The surface that the binder covered was a helix rich in basic and polar side chains, together with neighboring loops that presented a tryptophan and prolines, and the edges of a nearby strand and helix. It belonged to a helix-hairpin-helix DNA-binding motif class 1 domain-containing protein from Gammaproteobacteria.

Target sequence: MARKTYTDAKGRIRHVRNDEVAAIVKQLGDYLIIGGYPEEHAKRYAQIAHTISRWPESIDALDKQDALNSLPGVGGTITSYLQEIVRTGTTAKFKDNQYGKPPPRSVLELTQIDRLGPKTAKMLYQEYGISSLKKLKTALKQGKLDTAKGIGKKMRQTILDYDG

Starting minibinder, 87 residues: SEFSDLSDEGIEELRREFRAEVDEYLEEYERTGDSDALEAFLEKYLSFAFLDDEEFESMSDDLKDLYIDMSAELRKVLAYVERRKAQ

Here is the predicted structure of the unmutated complex.
């Protein structure tokens, strides 16, 4: 089935499907960081997500041509995750973590908050047991984050205002 | 790539130079049947697939788009050569 396209401000054809897959790839990178993977994984996945969203061919066409590994930065391991994401909308890697117990997927609610990145979300999860937006707001209101690094006055207000 | 930020004009000049270079190698291959020079050109530029994450992140959006467009074109050229060699 054909997927929607749009034209960006410079006249390049973009694929809505590529944006959808790119968002999941970005989430996977963030998820892995929160679960204890090295921080360079976030940069690598962010680069790959950016590339997918701006790629001139649809990601589905690349998959059908067995060409996902031609995307810059995509090696054999990431190819397998990307194949799963393209074909099913997720990957078993959201349930697997070689650096510890895999976090619940709800940790990704944290990184939806503006300027709250995977590094801060990792700290909140690993050090304070905060695994969801609800738990984050509760902990903040209870004063449990008063000395938490990276959670200043502006960030606290951003969290309280977020309606996710 | 270690490209510094370029003006819009500089980025378009690089795009034109890349297009001309690809066309020249393809014309030579089609004329002679010898893919050695084209394959060397492809190998040189496909190493950009291993661009440092910090280097990529520091690039402007327009430069990132040039890099992405070049990578996509090189993939098409490589597939073309591989199809011809398998015949």
């Amino acid at each position: 089935m054909a997927r929607k396209t749009y034209t960006d401000a410079k006249g390049r054809i973009r694929h809505v499907r590529n944006d959808e897959v790119a968002a999941i790839v970005k989430q996977l990178g963030d998820y892995l960081i929160i679960g204890g993977y090295p921080e360079e994984h976030a940069k690598r996945y962010a680069q790959i997500a950016h590339t997918i969203s701006r790629w001139p061919e649809s990601i589905d066409a690349l998959d059908k041509q067995d060409a996902l590994n031609s995307l810059p930065g995509v090696g054999g391991t990431i190819t397998s995750y990307l194949q799963e994401i393209v074909r099913t909308g997720t990957t078993a890697k959201f349930k697997d973590n070689q650096y510890g117990k895999p976090p619940p997927r709800s940790v990704l609610e944290l990184t939806q908050i503006d300027r709250l990145g995977p590094k801060t979300a990792k700290m909140l999860y690993q050090e304070y047991g905060i695994s969801s937006l609800k738990k984050l707001k509760t902990a903040l209101k209870q004063g449990k984050l008063d000395t938490a690094k990276g959670i200043g006055k502006k960030m606290r207000q951003t969290i309280l205002d977020y309606d996710g | 790539s270690e490209f510094s930020d370029l003006s819009d004009e500089g980025i378009e000049e690089l795009r034109r130079e890349f297009r001309a270079e690809v066309d020249e190698y393809l014309e030579e291959y089609e004329r002679t049947g010898d893919s050695d020079a084209l394959e060397a050109f492809l190998e040189k530029y496909l190493s950009f697939a291993f661009l440092d994450d910090e280097e990529f992140e520091s690039m402007s959006d327009d430069l990132k788009d040039l890099y992405i467009d070049m990578s996509a074109e090189l993939r098409k050229v490589l597939a073309y050569v591989e199809r011809r060699k398998a015949q």

All structures and binding outcomes described here were computed, not measured.

At the start, the binder's third helix lay against target Lys43, Arg44, Gln47 and His50. Its fourth helix ran across target His50, Arg54 and Trp55, forming salt bridges toward either end. Each variant was built on the template, meaning the best design up to that point.

## Ile68 to Val

For Ile68 to Val, the model expected binding to fall. Ile68, in the binder's fourth helix, had nestled against target Thr51, Arg54 and Trp55, whereas the valine variant could not be placed reliably. Valine is one carbon smaller and may have underfilled this patch. The template kept isoleucine.

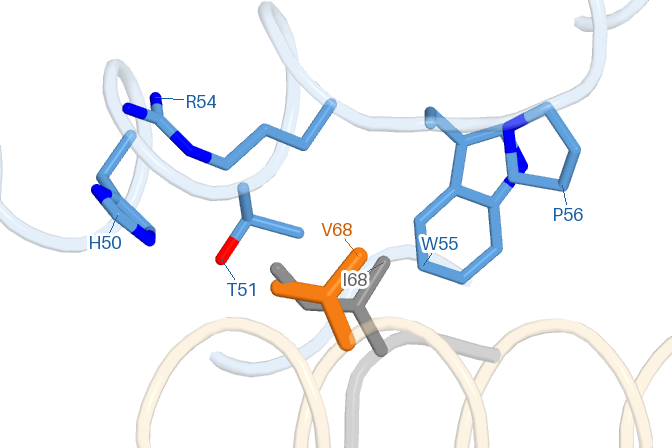
Binder Ile68 to Val beside target Thr51, Arg54 and Trp55, with the old side chain in gray, the new one in orange and target residues in blue. The close-ups each come from a single predicted structure, whose polar contacts are dashed; the discussion ignores those that don't recur across predictions.

## Asp61 to Pro

Our calculations indicated that Asp61 to Pro favored complex formation. Asp61, early in the binder's fourth helix, had only grazed target His50 and Arg54, and proline made no lasting contact. Elsewhere, binder Glu12 gained a salt bridge to target Arg12. Proline often suits the beginning of a helix, so the benefit may have come from a steadier backbone. The mutation was carried forward.

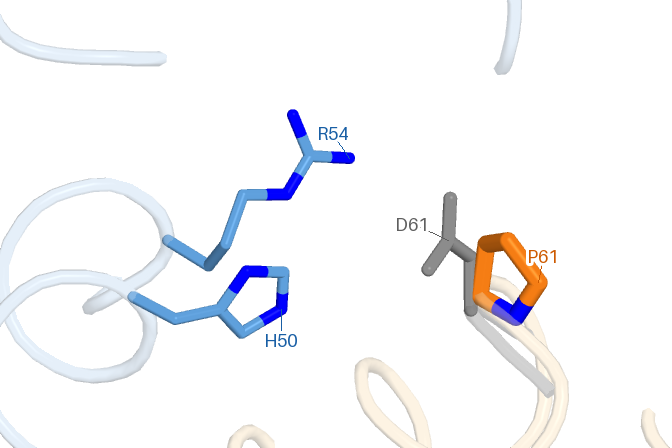
Binder Asp61 to Pro near target His50 and Arg54.

## Arg75 to His

Relative to the template, Arg75 to His sharply reduced predicted binding. From the binder's fourth helix, arginine had formed a salt bridge with target Glu57, hydrogen-bonded to Gln65 and rested against Leu62 and Ser70. The variant had no dependable bound arrangement. Histidine, shorter and mostly uncharged, probably could not replace those interactions in this template, and arginine stayed.

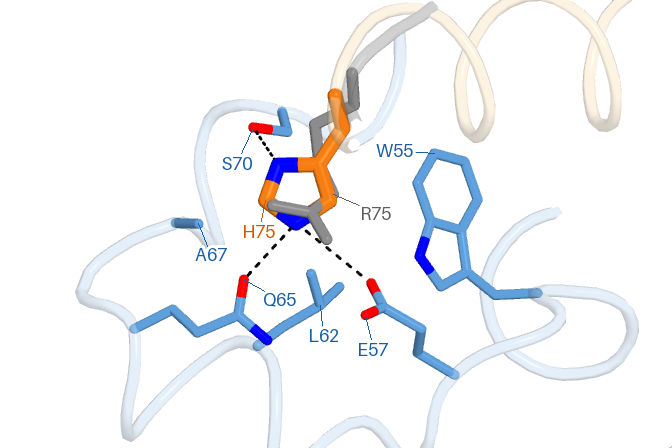
Binder Arg75 to His among target Glu57, Leu62, Gln65 and Ser70.

## Lys64 to Tyr

Engineered into the template, Lys64 to Tyr was predicted to loosen binding. The lysine, in the binder's fourth helix, had leaned on target His50. Tyrosine kept that contact, reached target Arg54 and hydrogen-bonded to Thr51, while binder Phe50 and Leu51 also met the target. However, binder Ile68 lost target Arg54, and binder Glu12 lost its salt bridge. The bulky ring may have disturbed more useful contacts than it added, and it was not kept.

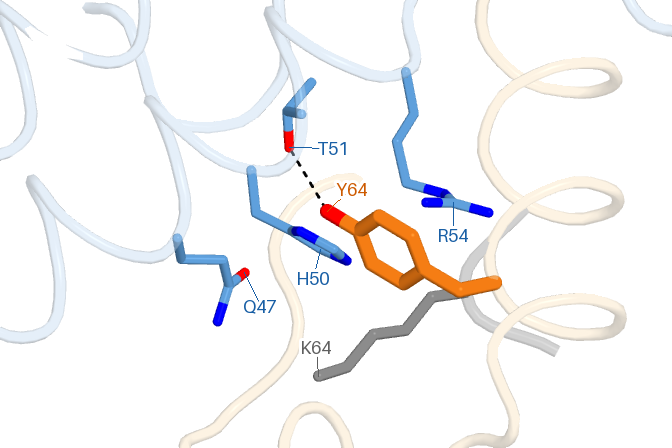
Binder Lys64 to Tyr beside target His50, Thr51 and Arg54.

## Asp8 to Asn, Arg15 to Ala and Ala72 to Leu

Introducing Asp8 to Asn, Arg15 to Ala and Ala72 to Leu together greatly lowered the binder's predicted affinity. In its first helix, Asp8 had paired with target Lys10, and Arg15 had sat near the like charge of target Arg12. In its fourth, Ala72 had fitted against target Trp55 and Pro56. No convincing complex emerged for the variant. A lost salt bridge or crowding by leucine could have been responsible, but the effects were not separable. The template was unchanged.

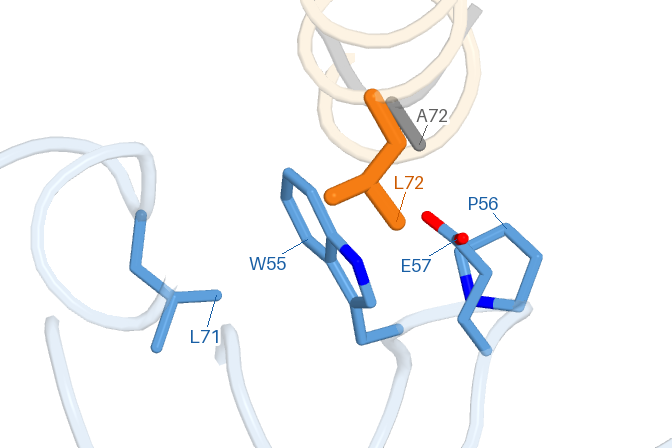
Binder Ala72 to Leu, overlaid on the earlier pose, near target Trp55, Pro56 and Glu57.

## Glu57 to Ile

The computed affinity conferred by Glu57 to Ile trailed far behind that of the template. Glu57, in the binder's third helix, had made no persistent contact. Isoleucine touched target Lys43, while binder Glu12 lost its salt bridge to target Arg12. Removing an acid near a basic surface may have cost something, but the contacts did not explain so large a drop. The variant was set aside.

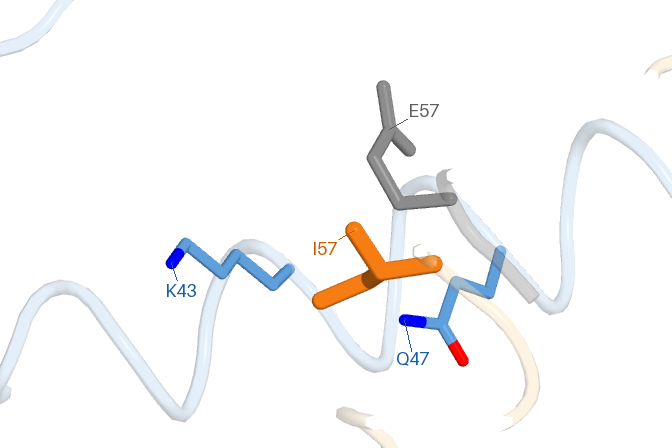
Binder Glu57 to Ile near target Lys43 and Gln47.

## Glu43 to Arg, Glu57 to Ile and Lys64 to Leu

For Glu43 to Arg, Glu57 to Ile and Lys64 to Leu combined, the model expected binding to rise. Position 43, in the binder's second helix, had no stable contact before or after. Binder Ile57 now lay against target Lys43 and Arg44, whose long carbon stems can accommodate a nonpolar neighbor, and binder Leu64 took over lysine's contact with target His50.

The binder also shifted on the target. Its Phe48 reached target Trp55 and Pro72, its Phe56 left target His50 and gained a backbone hydrogen bond to Gln47, and its Glu12 and Arg15 parted from target Arg12. Since Ile57 alone had fared badly, its effect apparently depended on one or both companions. All three mutations entered the template.

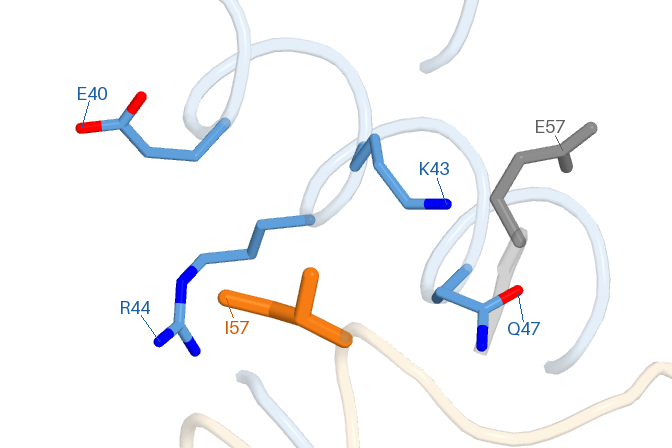
Binder Glu57 to Ile near target Glu40, Lys43 and Arg44, with the old binder overlaid on the new pose.

## Ile57 to Leu

Our calculations indicated that Ile57 to Leu disfavored complex formation. Leucine met target Lys43 and Arg44 as isoleucine had, but binder Asp53, a helical turn away, lost its packing against target Arg44. With size and polarity essentially unchanged, the position of the side chain's branch probably mattered. Isoleucine was retained.

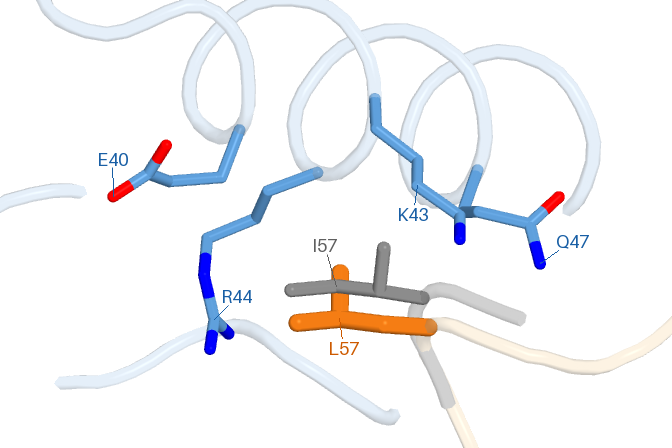
Binder Ile57 to Leu beside target Lys43 and Arg44.

## Ala72 to Asp

The Ala72 to Asp variant did essentially nothing to predicted binding. Both side chains touched target Pro56. Binder Asp65 gained packing against target Arg12, while binder Asp53 lost it against target Arg44. The position seemed open enough to accept a small acid without profiting from it, and alanine remained.

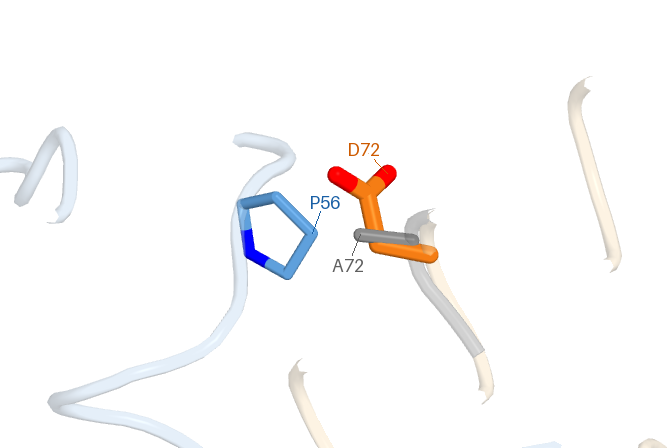
Binder Ala72 to Asp next to target Pro56.

## Leu64 to Ile

Built into the template, Leu64 to Ile loosened modelled binding severely. Leucine had rested on target His50. Isoleucine touched both His50 and Gln47, and binder Asp65 gained packing against target Arg12, so the contacts did not account for the loss. Branching next to the backbone may have suited this helical site poorly. The template kept leucine.

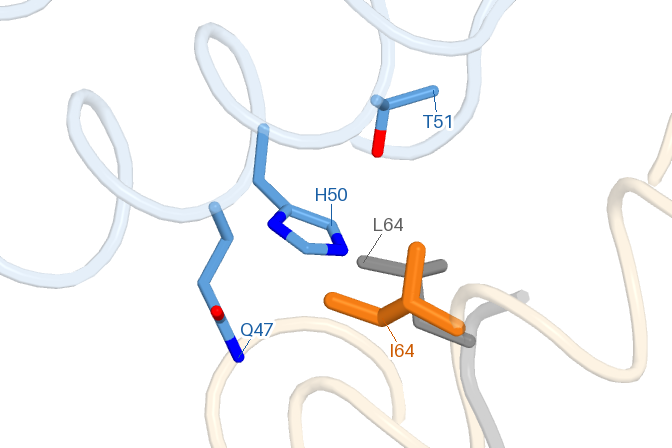
Binder Leu64 to Ile beside target Gln47, His50 and Thr51.

## Arg75 to His on the later template

Introducing Arg75 to His into this template raised its predicted affinity. Here arginine had merely brushed target Trp55 and Glu57, whereas histidine hydrogen-bonded to target Glu57 and Gln65 and settled against Leu62 and Ser70. Binder Ser71 replaced binder Phe48 against target Trp55 and Pro72. Binder Asp62 gained a salt bridge to target Lys10, and binder Asp65 lost one to target Arg54.

The same mutation had earlier removed a well-engaged arginine. After the binder shifted, there was apparently little left to lose, and the compact polar ring fitted better. His75 was carried forward.

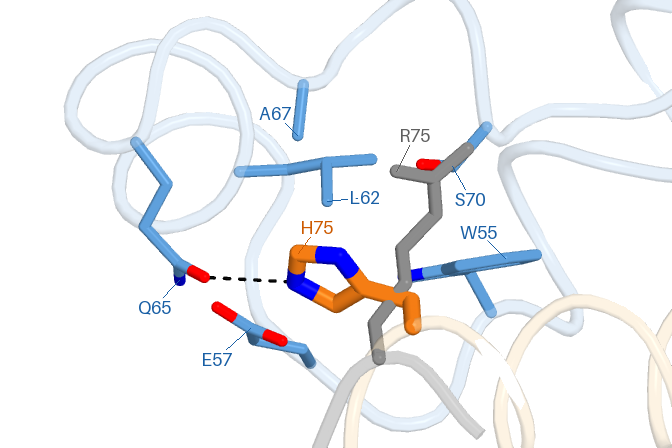
Binder Arg75 to His among target Glu57, Leu62, Gln65 and Ser70, with the old binder overlaid on the new pose.

## Ser71 to Ala

The predicted affinity with Ser71 to Ala roughly equaled that of the template. In the binder's fourth helix, either residue sat against target Trp55 and Pro72, which suggested that the hydroxyl added little to this largely nonpolar contact. Serine stayed.

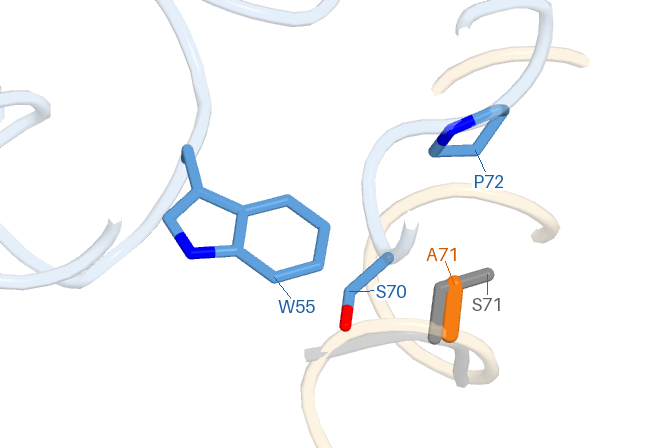
Binder Ser71 to Ala near target Trp55, Ser70 and Pro72.

## Tyr67 to Pro

For Tyr67 to Pro, the model expected binding to fall steeply. Tyrosine had only skimmed target Pro72, yet the variant found no trustworthy placement. Unlike binder position 61, this site lay well inside the fourth helix, where proline would remove a backbone hydrogen bond and probably distort the binding face. The mutation was dropped.

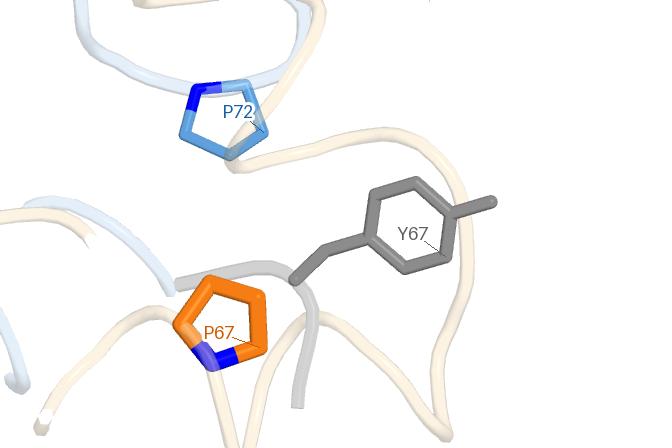
Binder Tyr67 to Pro, overlaid on the earlier pose, near target Pro72.

## Ile68 to Met

Our calculations indicated that Ile68 to Met strongly disfavored complex formation. Methionine kept isoleucine's contacts with target Thr51, Arg54 and Trp55, but binder Ser71 lost target Trp55 and Pro72, and binder Ala72 also left that tryptophan. The return of binder Phe48 to that patch, and of the salt bridge from binder Asp65 to target Arg54, did not compensate. The longer side chain may have propped the helix away. Isoleucine remained.

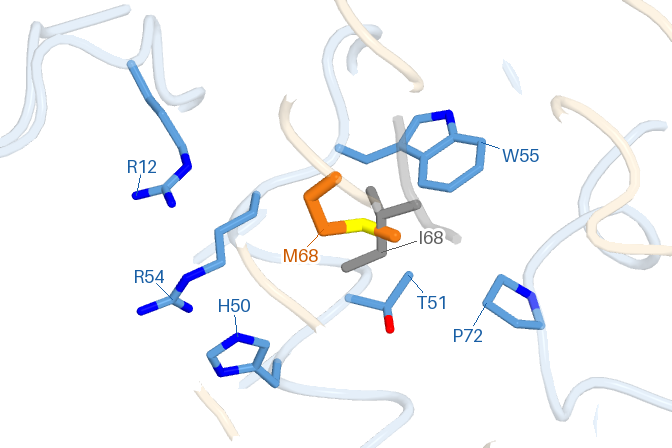
Binder Ile68 to Met among target Thr51, Arg54, Trp55 and Pro72.

## Asp53 to Tyr, Phe56 to Trp and Leu64 to Ser

Together, Asp53 to Tyr, Phe56 to Trp and Leu64 to Ser greatly reduced predicted binding. In the binder's third helix, position 53 traded a salt bridge with target Arg44 for packing against Lys43. Binder Phe56 had spanned target Gln47, Ile48, Pro72 and Gly73, whereas tryptophan met only Gln47 and His50. Binder Ser64 hydrogen-bonded to target His50 in place of leucine's packing against Gln47 and His50.

The binder shifted and gained salt bridges through its Asp8 and Asp65, but its Ile57 lost contact, and the backbone hydrogen bonds to target Gln47 disappeared. Disruption of the third helix's fit was a plausible cause, though no single mutation could be blamed. None was kept.

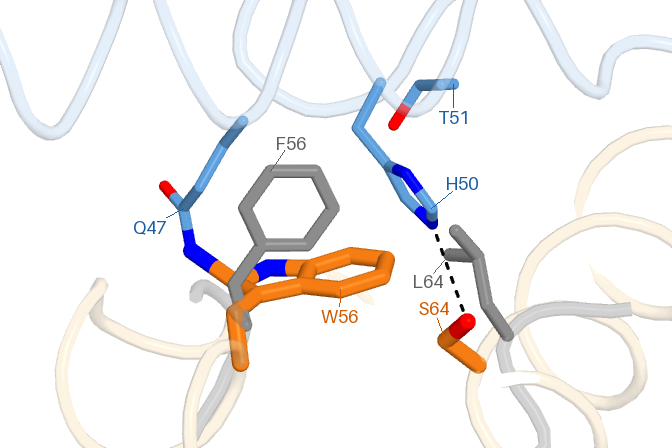
Binder Phe56 to Trp and Leu64 to Ser near target Gln47, His50 and Thr51, with the old binder overlaid on the new pose.

## The final design and what the predictions favored

The best design carried Glu43 to Arg, Glu57 to Ile, Asp61 to Pro, Lys64 to Leu and Arg75 to His. It was predicted to bind far better than the start, through a confidently modelled interface.

Final sequence: SEFSDLSDEGIEELRREFRAEVDEYLEEYERTGDSDALEAFLRKYLSFAFLDDEEFISMSPDLLDLYIDMSAELHKVLAYVERRKAQ

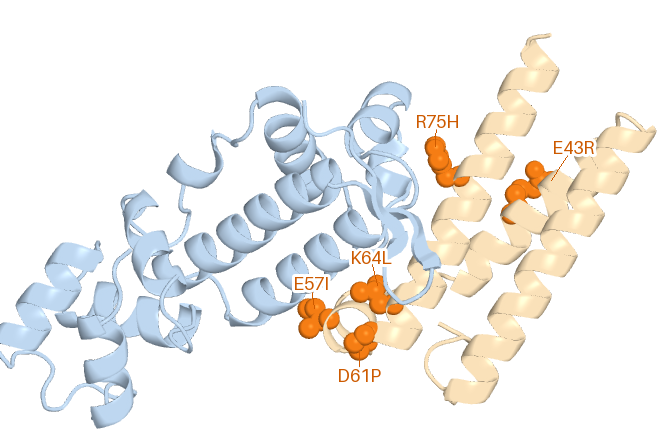
The whole final complex, with the target in pale blue, the binder in pale orange and side chains that differ from the start as orange spheres.

The predictions favored a nonpolar center of closely matched shapes: binder Ile68 on target Thr51, Arg54 and Trp55, binder Leu64 on target Gln47 and His50, and, in the shifted pose, binder Ile57 on target Glu40, Lys43 and Arg44. Binder Phe56 supplied an aromatic link between the target's helix and its Pro72 loop, though it was never varied alone. Small side chains served at binder positions 71 and 72.

The favored rim was polar. Binder His75 hydrogen-bonded to target Glu57 and Gln65, a choice preferred only on the later template. Aspartates, not tested individually, matched the basic surface: binder Asp53 with target Arg44, binder Asp62 and Asp65 with target Lys10, and binder Asp69 with target Arg12.

The predictions argued against changing length or branching at binder Ile57, Leu64 and Ile68, even when contacts were preserved or added, and against proline inside the fourth helix, although they favored it near that helix's start.